Interviewer: The target is a rhodanese domain protein from Kangiellaceae: MSTFEWQESDQVQLISPEQLKQWASQQDAPLVIDVRNEDEHKTDKQQLKFVIDESLKNIPITEFGSHINQLDPDQPIVLVCQVGQKSFNAASLLIQADFSCVYSLHGGMEALKRSEE

The starting nanobody, numbered sequentially along its chain, is: EVQLLESGGGLVQPGGSLRLSCAASGFTFSKSIMSWVRQAPGKGPEWVSGIGGSGSFIYYARSVKGRFTISRDNSKNTLYLQMNSLRAEDTAVYYCARLDLDSDYYIAPLGIPYRGQGTLVTVSS

The predicted pose of the binder on its target:
């Protein structure tokens, strides 16, 4: 059984649905932030049930900048949106703010849905 | 339509100071993350500083930290960059940029679709 070996980087890193599920099951699991609006998050919440509640936040992309000071820049973070574009942009902002370990879910919730077929 | 107009550039001696301004229109300035980006002749673009809509998030590139101060006046839709202790390496065209996280464009390193025409800063003895 392999483990996901995350690493620090000064660039946004991409993570697949399979890798995210593996990492979320580990003791060093990341904080997962869904940057979609509240309605979108609630609609798909069961697809993120593999992330424990304490490790899951919904911070809509339009409010993301005002919440950055509430995040630990040394904690590993995975950002999620619908298709992976907006989460990558949010991740890029965290990298610019000297966050040390930032991933974006490649293909977003759409890719996650396909991985559960 | 988004418009950004930079001003305040010029010729200055090493150790001098300049204050750049950026007049913004066509979007809700107070809710937008704004940044300064610079590009020296023959080099790739470089992030200089960024600031959140309320001013709750501010960052600086290591090369300018302690010398440059970003600020904003939301009542005037204006972004500022106070540049002190200027060095020859600071010579560049400085651009005001809007970071649109909700866009279809990537923003790393300078995938930002909205920036002005720039203002030239020349630091020369």
């Amino acid at each position: 059984m392999s483990t996901f070996e995350w690493q620090e980087s000064d660039q946004v890193q991409l993570i697949s649905p399979e890798q995210l599920k593996q990492w979320a099951s580990q003791q060093d699991a990341p904080l997962v932030i869904d940057v979609r609006n509240e309605d979108e998050h609630k609609t798909d919440k069961q697809q993120l049930k593999f992330v424990i509640d304490e490790s899951l936040k919904n911070i809509p992309i339009t409010e993301f900048g005002s919440h950055i000071n509430q995040l630990d820049p040394d904690q590993p973070i995975v950002l999620v949106c619908q298709v992976g574009q907006k989460s990558f942009n949010a991740a890029s902002l965290l990298i610019q703010a000297d966050f040390s370990c930032v991933y974006s879910l490649h293909g977003g919730m759409e890719a996650l849905k396909r991985s559960e077929e | 339509e988004v418009q950004l107009l930079e001003s305040g550039g010029g010729l200055v001696q090493p150790g001098g100071s300049l204050r750049l301004s950026c007049a913004a229109s066509g979007f809700t300035f107070s809710k937008s993350i704004m940044s300064w980006v610079r590009q020296a002749p023959g080099k790739g673009p470089e992030w200089v500083s960024g600031i959140g809509g309320s001013g709750s998030f501010i960052y600086y590139a290591r090369s300018v930290k302690g010398r440059f101060t970003i600020s904003r006046d939301n009542s005037k839709n204006t972004l500022y960059l106070q540049m002190n202790s200027l060095r020859a390496e600071d010579t560049a065209v400085y651009y005001c940029a809007r970071l649109d996280l909700d866009s279809d464009y990537y923003i790393a390193p300078l995938g930002i679709p909205y920036r002005g025409q720039g203002t030239l800063v020349t630091v020369s003895s």

Designer: Every structure and change in binding here is a computed prediction, not a measurement.

Interviewer: The first round pairs p.Asp102Trp and p.Ile107Trp in the binder's CDR3. The start, our reference, has no reliable pose, so the old contacts are unknown. Do these swaps do anything to binding?

Designer: Yes, they are predicted to weaken it. The variant has no reliable pose either, so contacts can't say why.

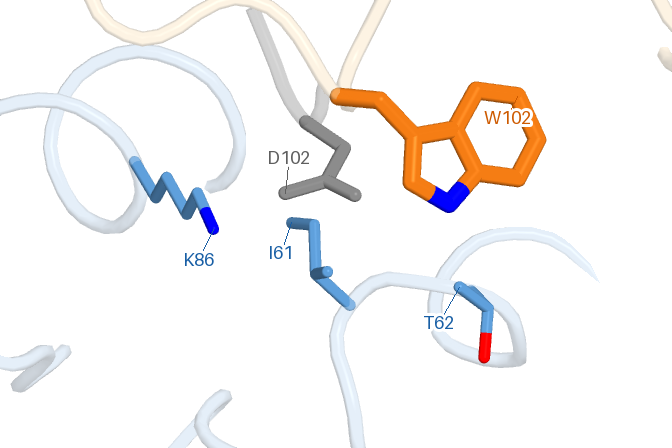
The p.Asp102Trp swap, with the old side chain gray, the new one orange, and target Ile61, Thr62 and Lys86 blue. In every panel, a dashed line is a polar contact in that particular model; a bond that most other predictions lack is treated as absent in the text.

Interviewer: What would you expect from p.Phe57Arg in CDR2, where the ring's partners are also unknown?

Designer: Probably weaker binding. A positive charge replaces an aromatic ring, but the placement stays too uncertain to suggest a cause.

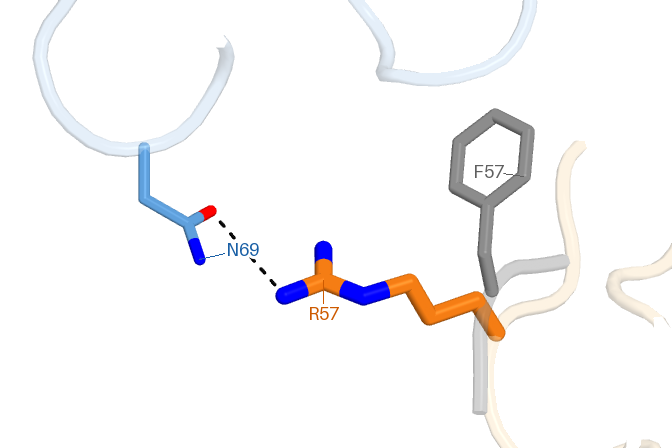
The p.Phe57Arg swap near target Asn69, with the old binder laid onto the new pose.

Interviewer: Next door, Ser56 has no assignable contacts. Is the p.Ser56Lys variant worse at binding than the reference?

Designer: Yes, it is predicted to be worse. With the long, charged lysine, the binder still finds no definite position.

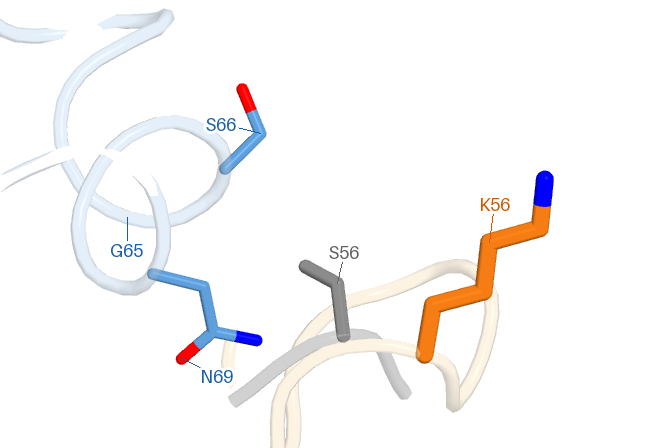
The p.Ser56Lys swap with target Gly65, Ser66 and Asn69.

Interviewer: With p.Ile33Val in CDR1 and p.Asp102Pro in CDR3, again without known contacts, does the nanobody bind less or more avidly?

Designer: Less avidly, by prediction. Valine is smaller and proline restricts the backbone, but the pose is unresolved and neither can be singled out.

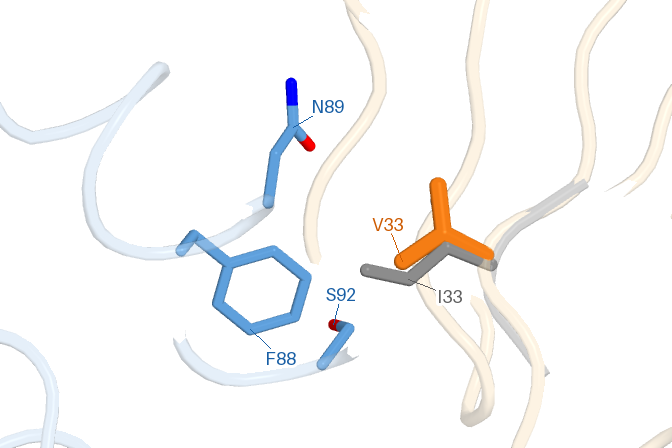
The p.Ile33Val swap near target Phe88, Asn89 and Ser92, with the old binder laid onto the new pose.

Interviewer: After p.Asp102Glu and p.Ser103Tyr, in that same unplaced CDR3, how well does it bind?

Designer: Probably less well than before. The pair keeps the negative charge and adds bulk, with no dependable contacts to interpret.

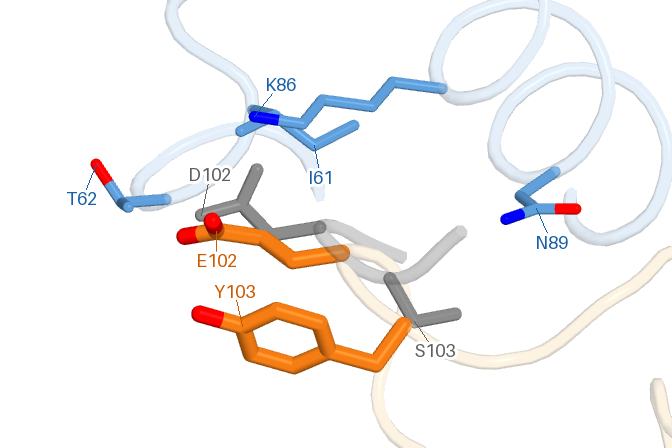
The p.Asp102Glu and p.Ser103Tyr swaps with target Ile61, Thr62, Lys86 and Asn89.

Interviewer: Back at binder Phe57, its partners still unknown, does p.Phe57Tyr do anything at all?

Designer: Yes, it weakens predicted binding, though it only adds a hydroxyl. The pose remains uncertain, and the start remains the reference.

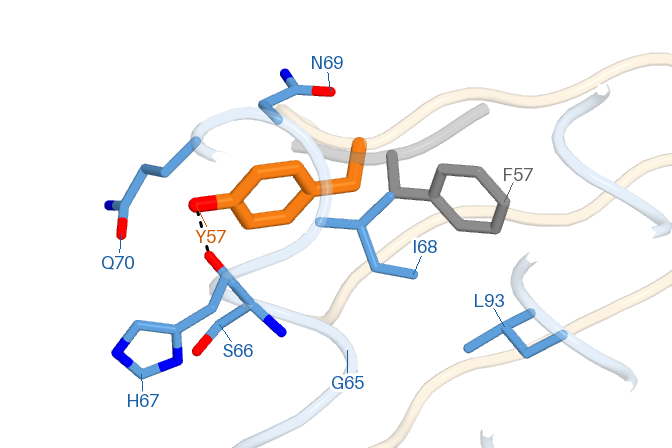
The p.Phe57Tyr swap with target Gly65 through Gln70 and Leu93.

Interviewer: What do you expect from p.Leu99Ile with p.Tyr106Pro, at CDR3 positions with no established contacts?

Designer: Probably stronger binding, and this becomes the reference. A credible pose appears, with binder Ile99 grazing target Leu93 and Gln96, and binder Pro106 resting on target Gln85. The branched isoleucine and rigid proline may help shape the loop, but I can't divide the credit.

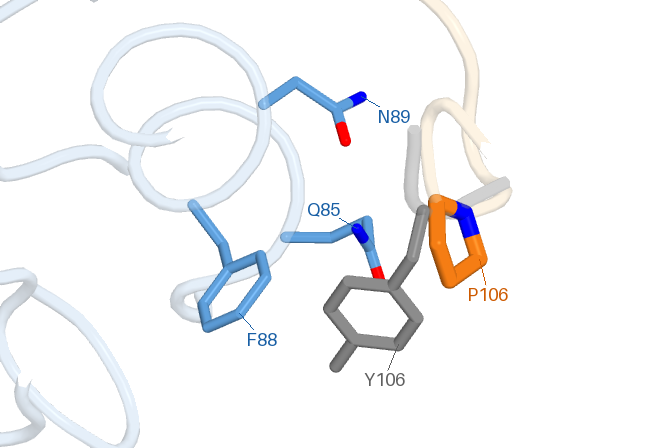
The p.Tyr106Pro swap with target Gln85, Phe88 and Asn89.

Interviewer: In that pose, CDR3's Leu101 nestles against target Ile61, Phe64, Asn89 and Leu93, with a backbone hydrogen bond to Asn89. Is the p.Leu101Asp variant worse than the reference?

Designer: Yes, far worse in the prediction, and the pose becomes unreliable. This largely hydrophobic patch probably can't repay the cost of stripping water from a carboxylate.

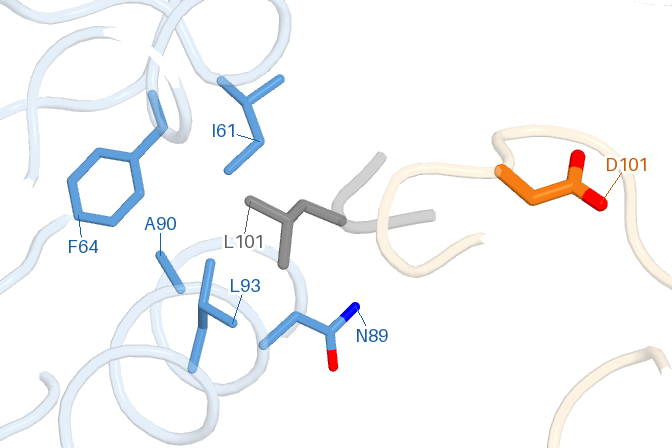
The p.Leu101Asp variant laid onto the earlier pose, with target Ile61, Phe64, Asn89 and Leu93.

Interviewer: CDR2's Ser56 has a backbone hydrogen bond to target Asn69. Does the p.Ser56Leu variant bind less or more avidly?

Designer: Less avidly, as modelled. That bond survives, while target Leu93 loses binder Tyr59 and meets framework Trp47 instead. Since lysine also fares worse here, I infer that a small side chain fits better.

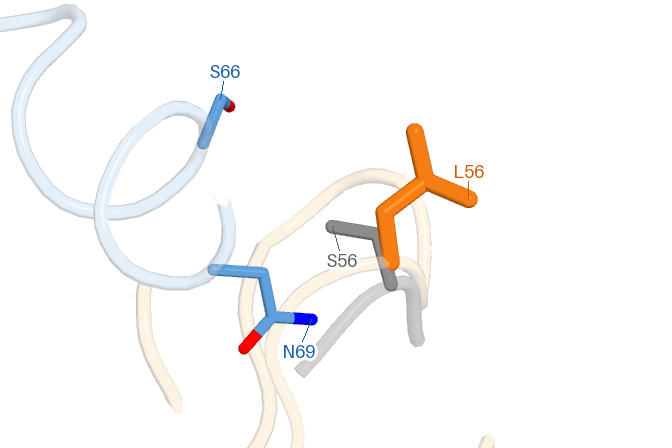
The p.Ser56Leu swap with target Ser66 and Asn69.

Interviewer: Return to binder Leu101, on its hydrophobic patch and bonded to target Asn89. After p.Leu101Pro, how well does the nanobody bind?

Designer: Probably far less well, with no clear pose left. Proline is nonpolar but lacks leucine's reach and backbone NH, so the position seems to need the right shape as well as hydrophobicity.

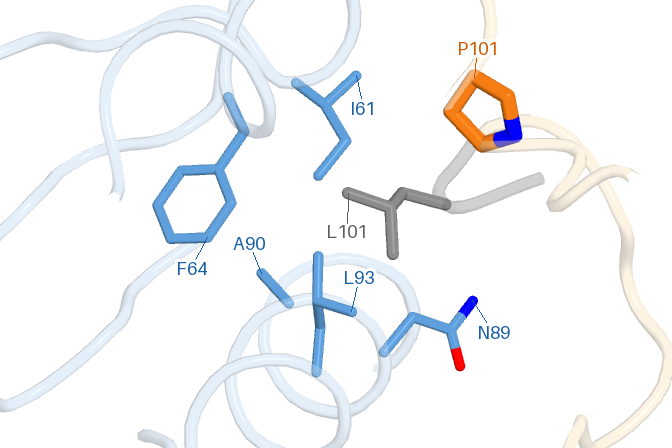
The p.Leu101Pro variant laid onto the earlier pose, with target Ile61, Phe64, Asn89 and Leu93.

Interviewer: Ser54 in CDR2 has no consistent contact with the target. Does p.Ser54Asp do anything to binding?

Designer: Yes, it is predicted to strengthen it, so the swap joins the reference. Aspartate finds no regular partner either, and the contacts leave the gain unexplained.

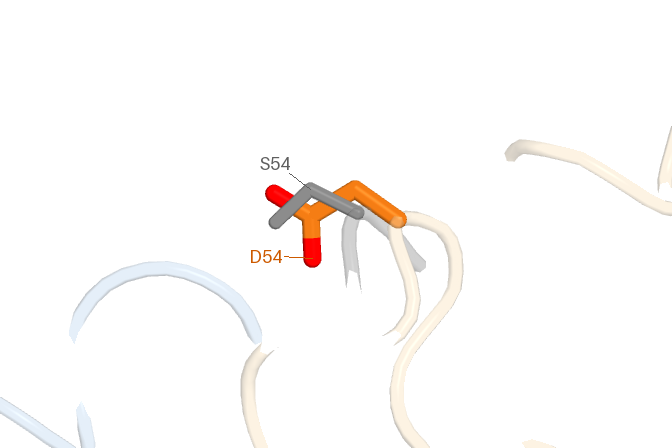
The p.Ser54Asp swap, with no target residue close enough to draw.

Interviewer: Binder Ile33 brushes target Gly65 and Leu93. CDR2's Tyr59 lies against target Leu93, Gln96 and Ala97, hydrogen bonding to Gln96. What should p.Ile33Pro with p.Tyr59Met do?

Designer: Probably weaken binding greatly. The binder no longer docks convincingly. Losing tyrosine's ring and hydroxyl could be responsible, as could proline distorting CDR1.

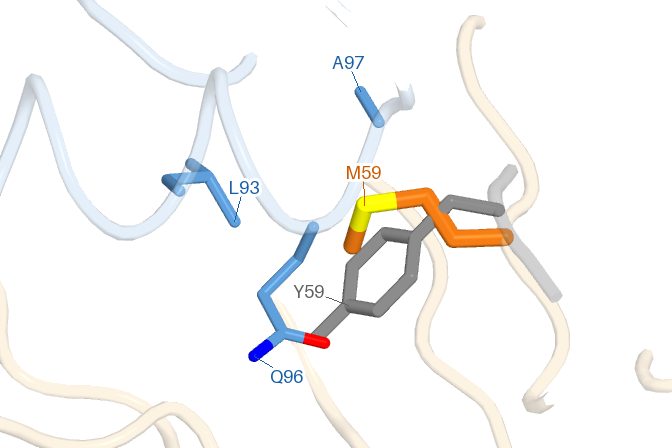
The p.Tyr59Met swap with target Leu93, Gln96 and Ala97.

Interviewer: This round combines p.Gly52Ser in CDR2 and p.Ile112Ser in CDR3, where neither old residue regularly touches the target. Is the variant worse?

Designer: No, it is predicted to be better, and both swaps enter the reference. Binder Ser52 now sits against target Gly65, Ser112 makes no lasting contact, and binder Phe57 loses target Leu93. Serine may fill space over the helix where glycine has no side chain, though neither swap is isolated.

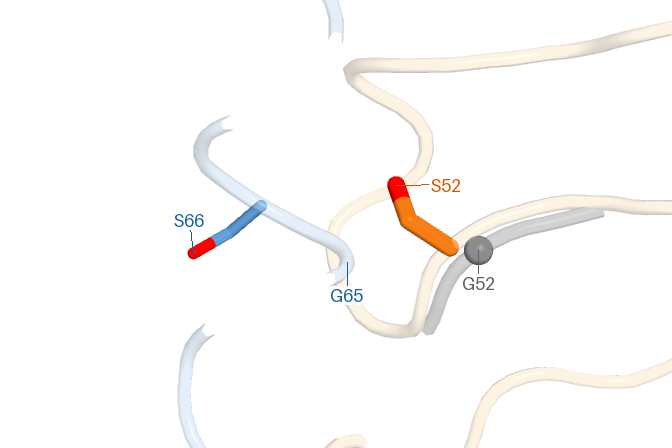
The p.Gly52Ser swap with target Gly65 and Ser66.

Interviewer: CDR1's Ser32 has no stable contact, and CDR3's Tyr105 has a backbone hydrogen bond to target Asn89. With p.Ser32Asp and p.Tyr105Lys, is binding less or more avid?

Designer: About equally avid, by prediction, so the reference stands. Asp32 gains no partner and Lys105 keeps the bond, plausibly because it doesn't require the ring.

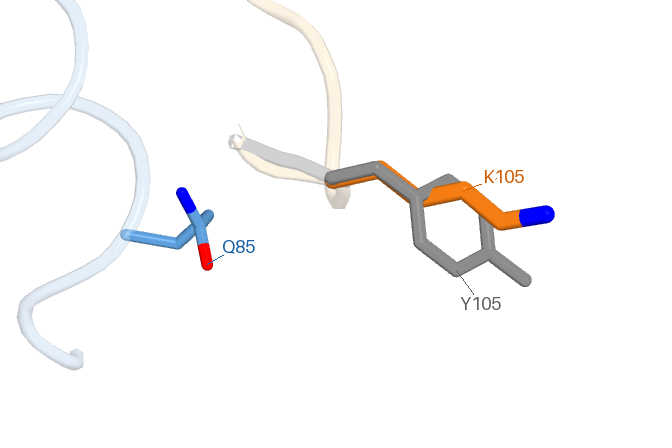
The p.Tyr105Lys swap with target Gln85.

Interviewer: Binder Ser52 rests on target Gly65, and binder Ile99 skims target Leu93 and Gln96. After p.Ser52Asp and p.Ile99Thr, how well does it bind?

Designer: Probably far less well. Asp52 still meets Gly65, Thr99 loses those light contacts, and binder Pro106 regains target Gln85. A charge pressed against the helix may be costly, or a more polar position 99 may unsettle CDR3.

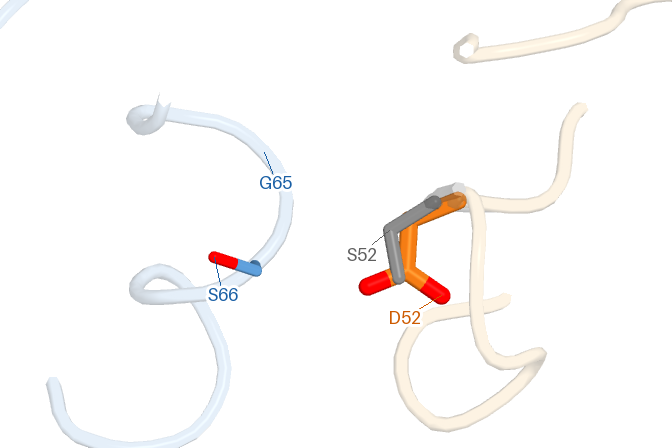
The p.Ser52Asp swap with target Gly65 and Ser66.

Interviewer: Binder Tyr105 and Ile107 both make backbone hydrogen bonds to target Asn89, and Ile107 also leans on target Asn89 and Ser92. Does p.Tyr105Lys with p.Ile107Pro do anything?

Designer: Not really, the prediction is neutral and the reference stays. Both bonds go, and Lys105 only grazes target Gln85 and Asn89. Pro107 keeps the packing, however, and binder Pro106 picks up target Phe88, which may compensate.

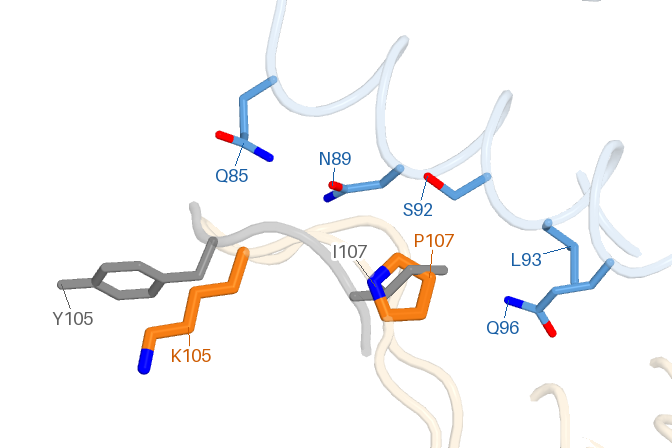
The p.Ile107Pro and p.Tyr105Lys swaps with target Gln85, Asn89, Ser92, Leu93 and Gln96.

Interviewer: What would you expect from p.Tyr59Leu alone, given that the tyrosine covers target Leu93, Gln96 and Ala97 and bonds to Gln96?

Designer: Probably much weaker binding. Leucine reaches only Ala97, and binder Ile33 comes off target Gly65, although binder Pro106 gains target Gln85. The broad ring and its hydroxyl seem to span this helix in a way leucine can't.

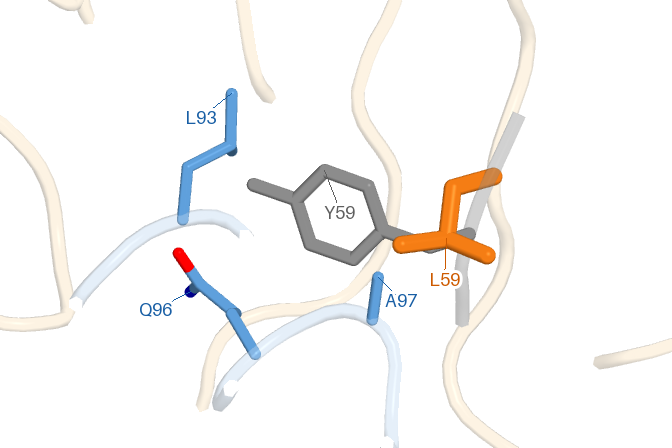
The p.Tyr59Leu swap with target Leu93, Gln96 and Ala97.

Interviewer: Pro113 in CDR3 has no persistent target contact. Is the p.Pro113Val variant worse than the reference?

Designer: No, they are predicted to be comparable, and the swap isn't kept. Valine doesn't engage the target either, which probably explains the tolerance.

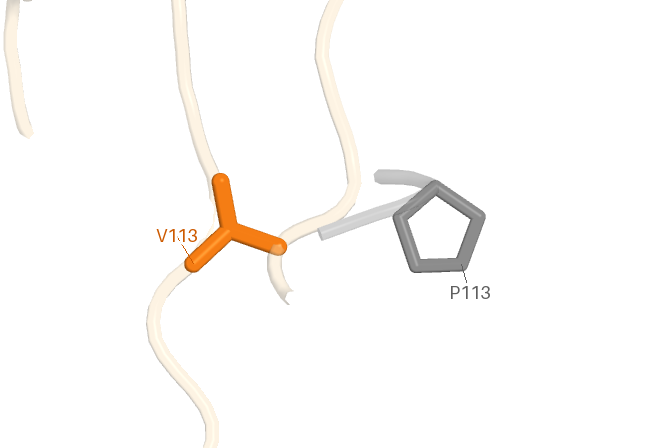
The p.Pro113Val swap, with the old binder laid onto the new pose and no target residue close enough to draw.

Interviewer: Which design ranks best overall?

Designer: The one carrying p.Gly52Ser, p.Ser54Asp, p.Leu99Ile, p.Tyr106Pro and p.Ile112Ser. Its predicted binding is far better than the start's, with moderate confidence in the interface. Its sequence is: EVQLLESGGGLVQPGGSLRLSCAASGFTFSKSIMSWVRQAPGKGPEWVSGISGDGSFIYYARSVKGRFTISRDNSKNTLYLQMNSLRAEDTAVYYCARIDLDSDYPIAPLGSPYRGQGTLVTVSS

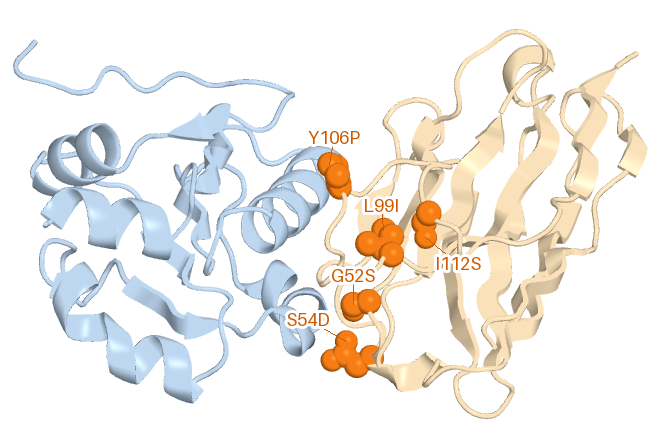
The whole final complex, with the target pale blue, the binder pale orange and side chains that differ from the start as orange spheres.

Interviewer: What does this target want from a binder?

Designer: The predictions favor covering its helices with CDR2 and CDR3. The clearest preferences are a hydrophobic leucine at binder position 101, against target Ile61, Phe64 and Leu93, and a tyrosine at 59, lying across target Leu93, Gln96 and Ala97 with a hydrogen bond to Gln96.

Around target Gly65 and Asn69, they favor small, neutral serines at binder positions 52 and 56, though the evidence at 52 comes from paired swaps. Binder Ile33 also rests on Gly65. Binder Phe57 meets target Ile68, Asn69 and Ala97, and outranks arginine and tyrosine, albeit in designs with uncertain poses.

Target Asn89 is a hub for backbone hydrogen bonds with binder Leu101, Ser103, Tyr105 and Ile107, although those at 105 and 107 appear replaceable. Salt bridges join binder Asp102 to target Lys86 and framework Lys65 to target Asp98. Every variant replacing Asp102 ranks lower, but always alongside another swap.

The predictions favor keeping Ile99 with Pro106, along with Asp54 and Ser112, whose roles the contacts don't explain. They argue against aspartate or proline at 101, large side chains at 56, aspartate at 52 combined with threonine at 99, and giving up the tyrosine at 59.